User: The target is the prevent-host-death protein from an unclassified Aurantimicrobium, possibly just one domain of it.

Target sequence: MSVTLERKVFQSSELSRQPLPVFEAATVEPVEITRRDDDTLVLMSKRENDARDRLLELAAQIIAITVEDDPRPLGERCADVFNWMWALDAVDREQCALDLIRASRASFATKKAYLAMTELASWQATAAALADDLSNEPIQWHDINEPVEKP

Starting minibinder: MFPPFYDEDGSSLLTLKDGSRGRELRVNIRLIDDDNVLVLVEPIRYEDGETESEFRIYLLSVSELRGYVDDDEDLFLRIAALIYKREFAR

Structure prediction before any mutation:
Amino acid sequence: MSVTLERKVFQSSELSRQPLPVFEAATVEPVEITRRDDDTLVLMSKRENDARDRLLELAAQIIAITVEDDPRPLGERCADVFNWMWALDAVDREQCALDLIRASRASFATKKAYLAMTELASWQATAAALADDLSNEPIQWHDINEPVEKP
Amino acid sequence: MFPPFYDEDGSSLLTLKDGSRGRELRVNIRLIDDDNVLVLVEPIRYEDGETESEFRIYLLSVSELRGYVDDDEDLFLRIAALIYKREFAR
């Protein structure tokens, strides 16, 4: 599979005249805004930008962990940085570390930050579930067996 | 919280793991409106190699959950924790 770096390009005048198509495109993925005498700009959703920032932070933390001369299992070394991982048992802690590394590599290879961010959120939610005692909360559950149009 | 990145339909996908028991939950969380969250859950067991065919569908109230969280990121993590405990804790 090849990674396609296709970005829609708009002129700044198009943004001024018809902003809605530009905003709609930028919500799906980053777009370029060309300017007459200045560098081309990139417009993207805040969600996309924040995900990219968090991916860079995750990668920097992984690099810092892996360059240390530390003989402990990778999961323990990661848990010293991502303290929520201590809620996981040793098997899951090790798998989490490997999954985060693999997902980060996939995100950089594909330029899709969500691959790493989804994996991170999934393990954080797992750890939160193991650490949290919400079973005693008065929460009303509605089990709906009706079809849902989106998945 | 940022839920895991929304699909085009405005939903978040999470995989809640229980590796020591060889199972996981594929969970889709969608805010329907200001107070209602729809949660679709697909339990999966590694040993069978097959996904259980039954989706479980829950409707949860944001206002009932609000006492535990300050923002939407924590809300989605709390929903995931509740689903995990409901599906896996017993």

Expert: Every structure described here, and every gain, loss or lack of change in binding, is computed rather than measured.

User: What does Gly19Ala + Ile57Glu + Leu82Ser do to the binder?

Expert: It is predicted to be harmless. Glu57 keeps the backbone hydrogen bond to target Ile144, trading packing on Ile144 and Val148 for a hydrogen bond to Asn145. Ser82 only grazes target Leu134 and Trp141, which leucine packed against, while Ala19 keeps its backbone bond to target Asp92. New polar contacts may offset the lost packing. The starting design remains the current lead.

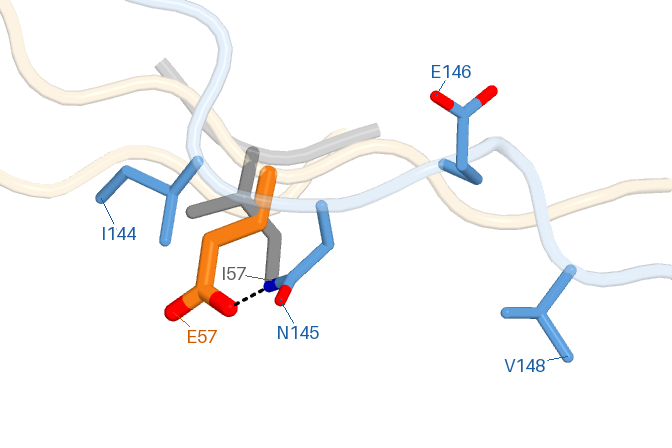
Ile57Glu near target Ile144, Asn145 and Val148, with the old side chain gray, the new one orange and target residues blue. Dashes in these pictures mark polar contacts in a single prediction; the text counts only contacts that most of the models share.

User: And Ile57Ser + Leu82Thr + Tyr84Phe?

Expert: Predicted affinity decreases, and no reliable bound structure emerges. Ile57 and Leu82 lay against hydrophobic target residues, and Tyr84 against target Thr126 and Ala129. Polar replacements at 57 and 82 were just tolerated, so lost hydrophobicity alone is a poor explanation.

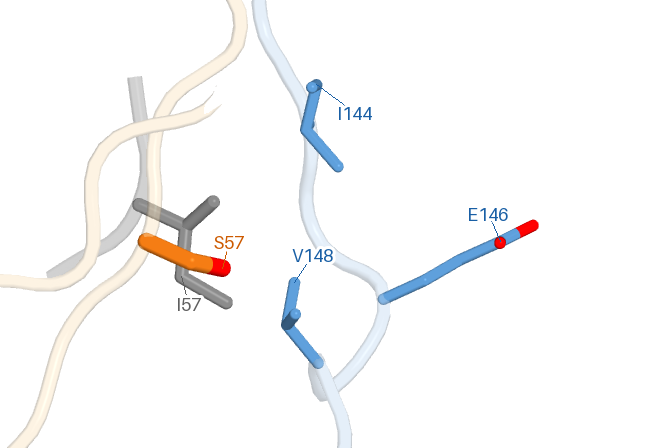
Ile57Ser beside target Ile144 and Val148.

User: What about Lys17Trp + Leu59His + Arg78Lys + Arg86Val?

Expert: This mutant is expected to hurt binding, and its placement is uncertain. Lys17 formed salt bridges with target Asp99 and Glu119, which tryptophan cannot do. That is a plausible cause, although the other mutations disturb contacts with target Ile144, Asp132 and Trp141.

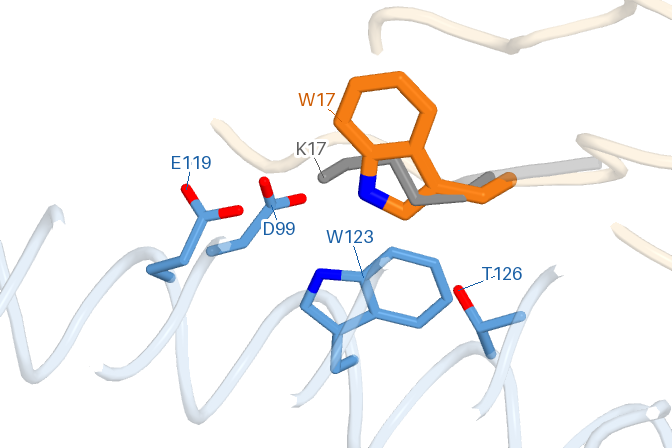
Lys17Trp among target Asp99, Glu119 and Trp123.

User: How does Gly19Ala + Leu60Val + Leu77Gln fare?

Expert: It is predicted to improve binding and becomes the current lead. In the binder's second helix, Leu77 only packed on target Gln124 and Ala125. Gln77 packs on Ala125 and Ala128, and its amide can supply the new hydrogen bond to the Ala125 backbone. Ala19 now rests on target Gln95, and Val60 still covers target Trp141. The whole binder also shifts, so no single mutation can be credited.

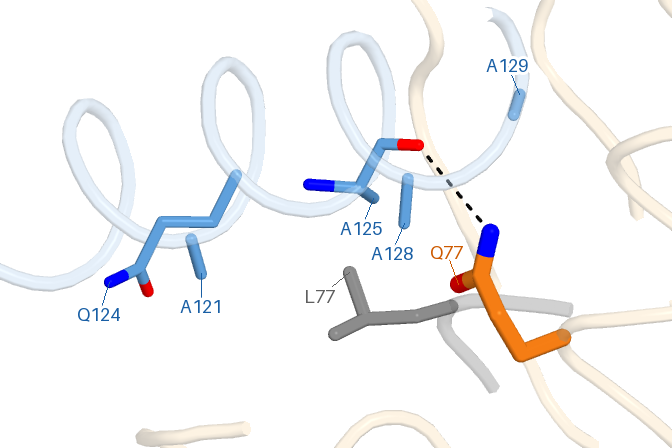
Leu77Gln beside target Gln124, Ala125 and Ala128.

User: What comes of Phe5Tyr + Leu38Ile + Glu42Phe?

Expert: Predicted affinity is about unchanged, so the current lead stays. Phe5 packed on target Ala121, Leu38 brushed Ile144, and Glu42 paired with Lys150. None of the replacements holds a lasting contact, suggesting those interactions are dispensable.

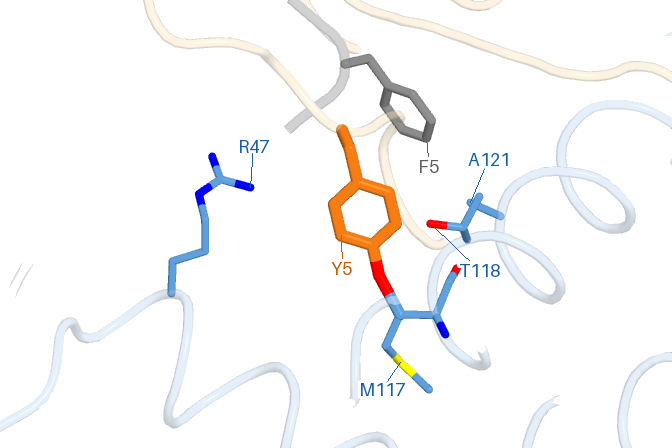
Phe5Tyr near target Met117 and Ala121.

User: And Leu38Arg + Ile83Tyr?

Expert: The pair is expected to help and is carried forward as the current lead. Tyr83 packs on target Trp141, as isoleucine did, and an aromatic ring may suit that broad indole better. Arg38 has no consistent target contact and a few contacts elsewhere vanish, so the explanation is tentative.

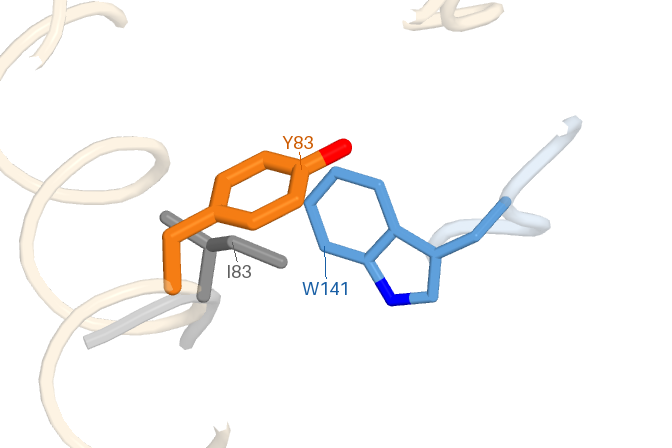
Ile83Tyr against target Trp141.

User: Phe2Thr + Phe5Ala + Thr15Val + Ala19Glu?

Expert: Predicted affinity decreases sharply, with no dependable binding mode. In the current lead's N-terminal loop, Phe2 packs on target Arg54, Met117 and Leu120, and Phe5 on Met117. Small residues would cover less of that patch. Ala19Glu also puts negative charge near target Asp92, while Thr15 had little contact to lose.

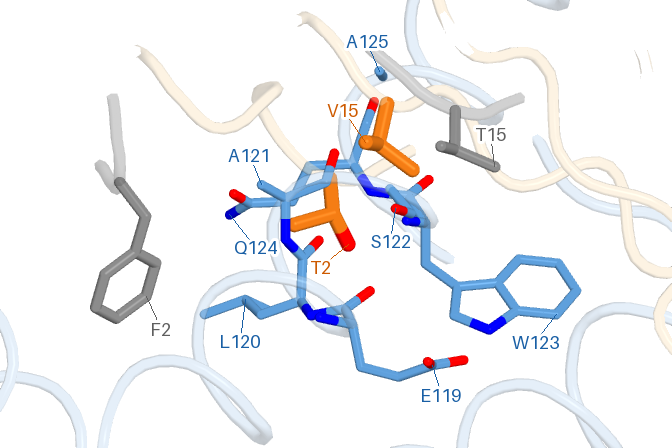
Phe2Thr and Thr15Val overlaid on the current lead's pose, near target Leu120 and Ser122.

User: How about Phe2Pro + Phe5His + Tyr6Lys + Val60Ala?

Expert: These are predicted to be very harmful, and the complex is unresolved. Both phenylalanines go again, and alanine offers target Trp141 less surface than Val60 did. Lost hydrophobic packing is a reasonable guess.

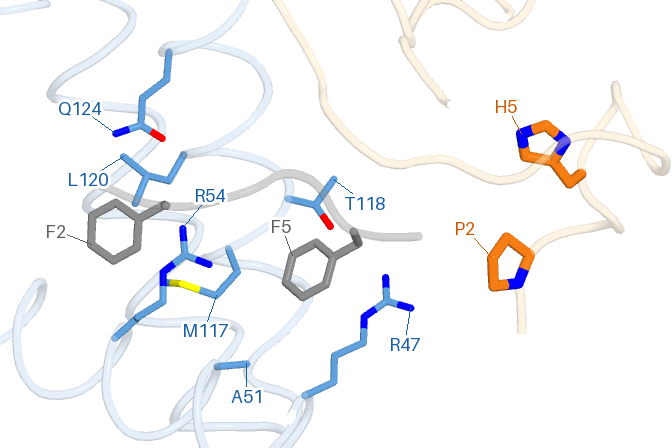
Phe2Pro and Phe5His overlaid on the current lead's pose, near target Arg54, Met117 and Leu120.

User: What happens with Phe5Asp + Lys17Leu?

Expert: Binding is predicted to be severely impaired, with no trustworthy pose. Leucine cannot pair with target Asp99 and Glu119, and aspartate is a poor partner for target Met117. Either could be responsible.

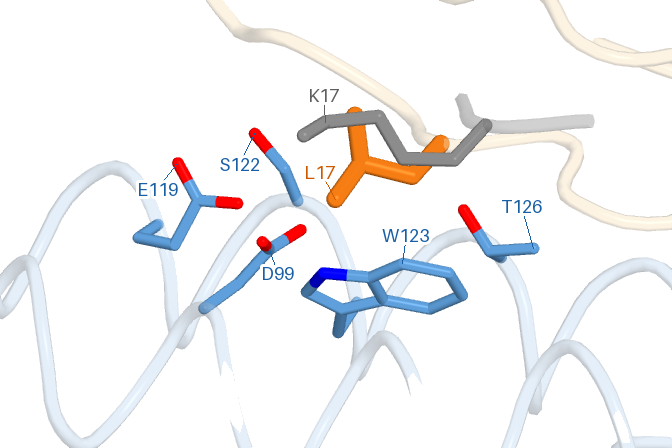
Lys17Leu overlaid on the current lead's pose, among target Asp99, Glu119 and Trp123.

User: And Ala19Gly + Val60Leu + Arg78Lys + Tyr83Leu?

Expert: Predicted affinity decreases. Gly19 exchanges packing on target Gln95 for a backbone bond to Asp92. Lys78 keeps the salt bridge to target Asp132 but loses arginine's packing there, and both leucines still meet target Trp141. The mutant undoes parts of both earlier gains, which may explain the drop.

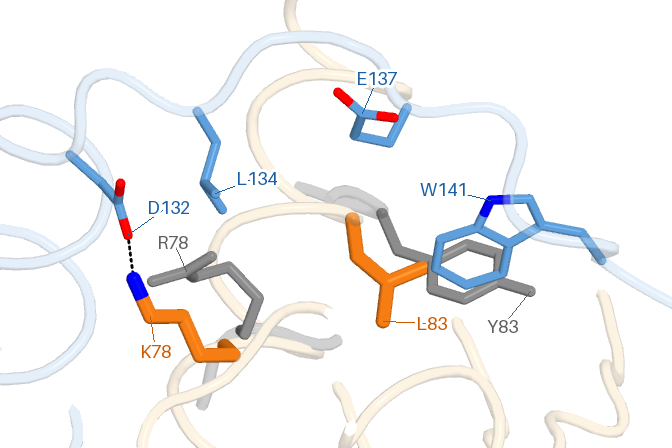
Arg78Lys and Tyr83Leu near target Asp132 and Trp141.

User: What does Phe2Tyr + Tyr58Pro do?

Expert: It is expected to hurt badly, and the binder finds no convincing position. Tyr58, which packed on target Asp143, lies between two binder residues whose backbones pair with target His142 and Ile144. Proline probably distorts this strand, though a hydroxyl near target Met117 and Leu120 could also contribute.

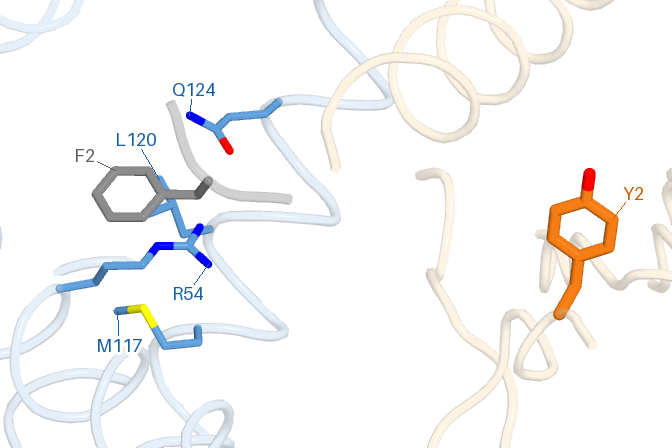
Phe2Tyr overlaid on the current lead's pose, near target Arg54, Met117 and Leu120.

User: Phe5Leu + Leu16Asn?

Expert: A large decrease in affinity is predicted, without a credible complex. Leu16 packed on target Ala125, whose methyl group offers asparagine no hydrogen bond. Phe5Leu stays hydrophobic but may fit target Met117 differently.

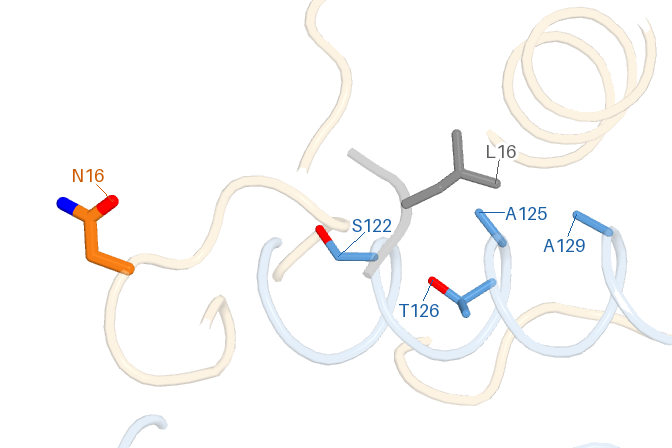
Leu16Asn overlaid on the current lead's pose, beside target Ala125 and Thr126.

User: What about Phe2Lys + Phe5Ala + Glu64Asp + Arg86Gly?

Expert: The set is predicted to be strongly harmful. Positions 2 and 5 leave the patch around target Met117, and the shorter Asp64 hardly reaches target Pro138. Gly86 loses a faint contact with target Trp141 and may loosen its own helix. Binder Lys85 also loses its bond to the target's Ala129 backbone.

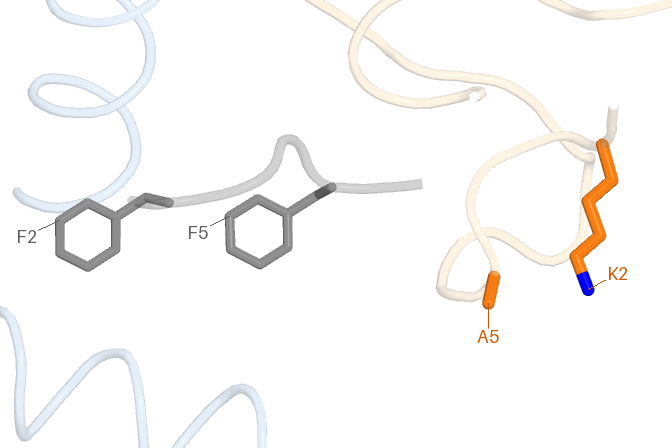
Phe2Lys and Phe5Ala, with the old binder overlaid on the new pose and no target residue close enough to draw.

User: And Lys17Val + Glu64Val + Lys85Trp?

Expert: Predicted affinity decreases steeply, and the pose is undetermined. Valine cannot form Lys17's salt bridges, and Glu64's contact with target Pro138 is at risk. Lys85 bonded to the backbones of target Ala129 and Asp132, which rigid tryptophan is unlikely to reproduce.

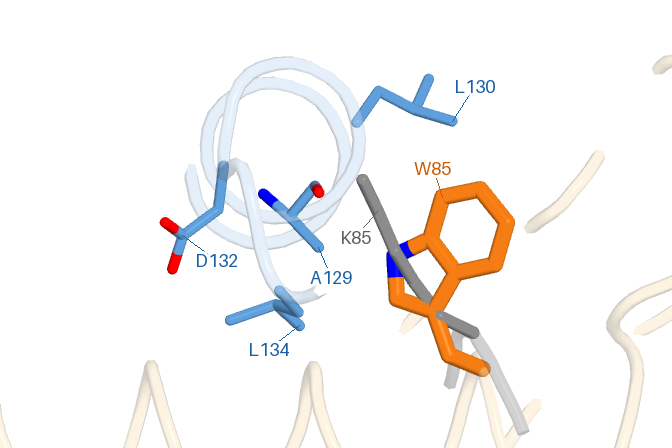
Lys85Trp overlaid on the current lead's pose, near target Ala129, Leu130 and Asp132.

User: How does Glu8Lys + Ala19Val fare?

Expert: It is predicted to impair binding. Neither residue at position 8 holds a target contact. Val19 keeps packing on target Gln95 and adds a backbone bond to Asp92, but binder Gln77 loses its bond to target Ala125. The bulkier valine may nudge the binder out of place.

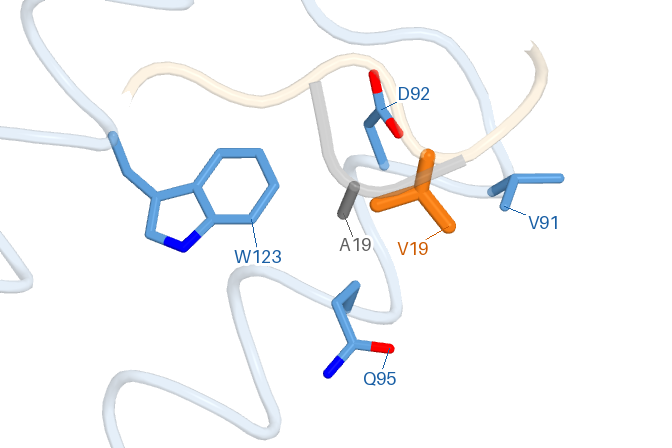
Ala19Val near target Val91, Asp92 and Gln95.

User: Leu16Tyr + Leu65Ile + Arg86Lys?

Expert: This is expected to hurt substantially. Tyr16 spreads from target Ala125 onto Thr126 and Ala129, but binder Gln77 loses its hold on Ala125, and Lys17 its salt bridge to target Asp99. The ring may crowd out these interactions. Ile65 keeps packing on target Ile139, and position 86 still only skims Trp141.

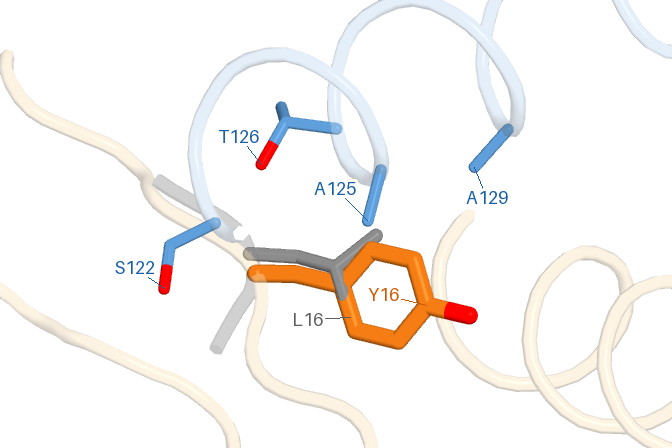
Leu16Tyr against target Ala125, Thr126 and Ala129.

User: What about Pro4Glu + Thr15Val + Phe55Tyr + Ser61Asp?

Expert: Predicted affinity increases, making this the current lead. Val15 packs on target Ser122, which threonine only brushed. Glu4 has no stable contact, while Tyr55 and Asp61 merely graze target Asn145 and Gln140. Elsewhere, binder Arg56 pairs with target Asp143 and Val39 packs on Trp141, though Lys17 loses target Asp99. The gain may be largely indirect.

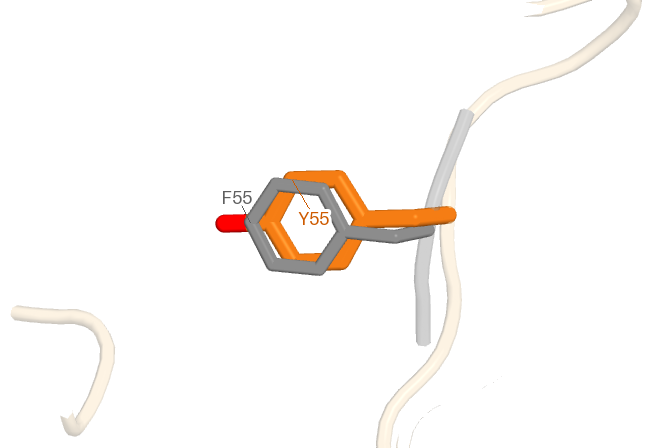
Phe55Tyr, with no target residue close enough to draw.

User: Which design is best overall, and what does this target want?

Expert: That last mutant is best, with a confidently modelled interface and predicted binding far better than the start.

Final sequence: MFPEFYDEDGSSLLVLKDASRGRELRVNIRLIDDDNVRVLVEPIRYEDGETESEYRIYLVDVSELRGYVDDDEDLFQRIAALYYKREFAR

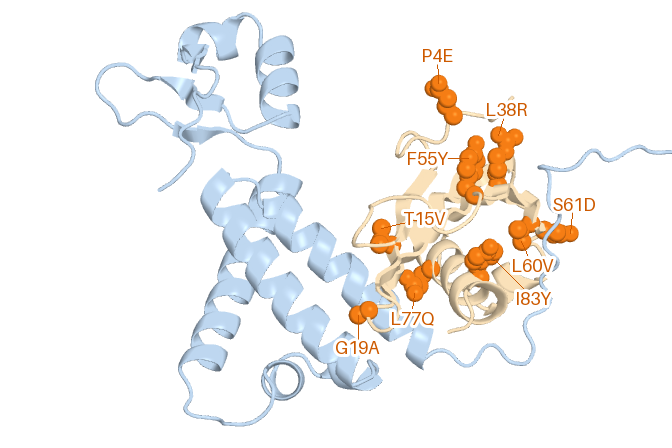
The final complex, with the target pale blue, the binder pale orange and side chains that differ from the start as orange spheres.

The predictions favor a binder that holds both the target helix around Ala125 and the loop that follows, although no mutation was tested alone. Along the helix, they favor binder Val15 and Leu16 for compact packing, Lys17 reaching target Glu119, and Gln77 bonding to the Ala125 backbone. Nearby, a small Ala19 suits target Asp92 and Gln95.

Along the target loop, they favor backbone pairing from binder positions 57 and 59, with Val60 and Tyr83 packed on target Trp141. Binder Arg56 and Arg78 meet the acidic target residues Asp143 and Asp132, and Lys85 bonds to the target backbone.

Mutants that remove Lys17's charge, make position 16 polar or bulky, enlarge Ala19, or put proline at 58 all have lower predicted affinity. So do all those replacing Phe2, even though it is not among the final contacts, so the predictions favor keeping it.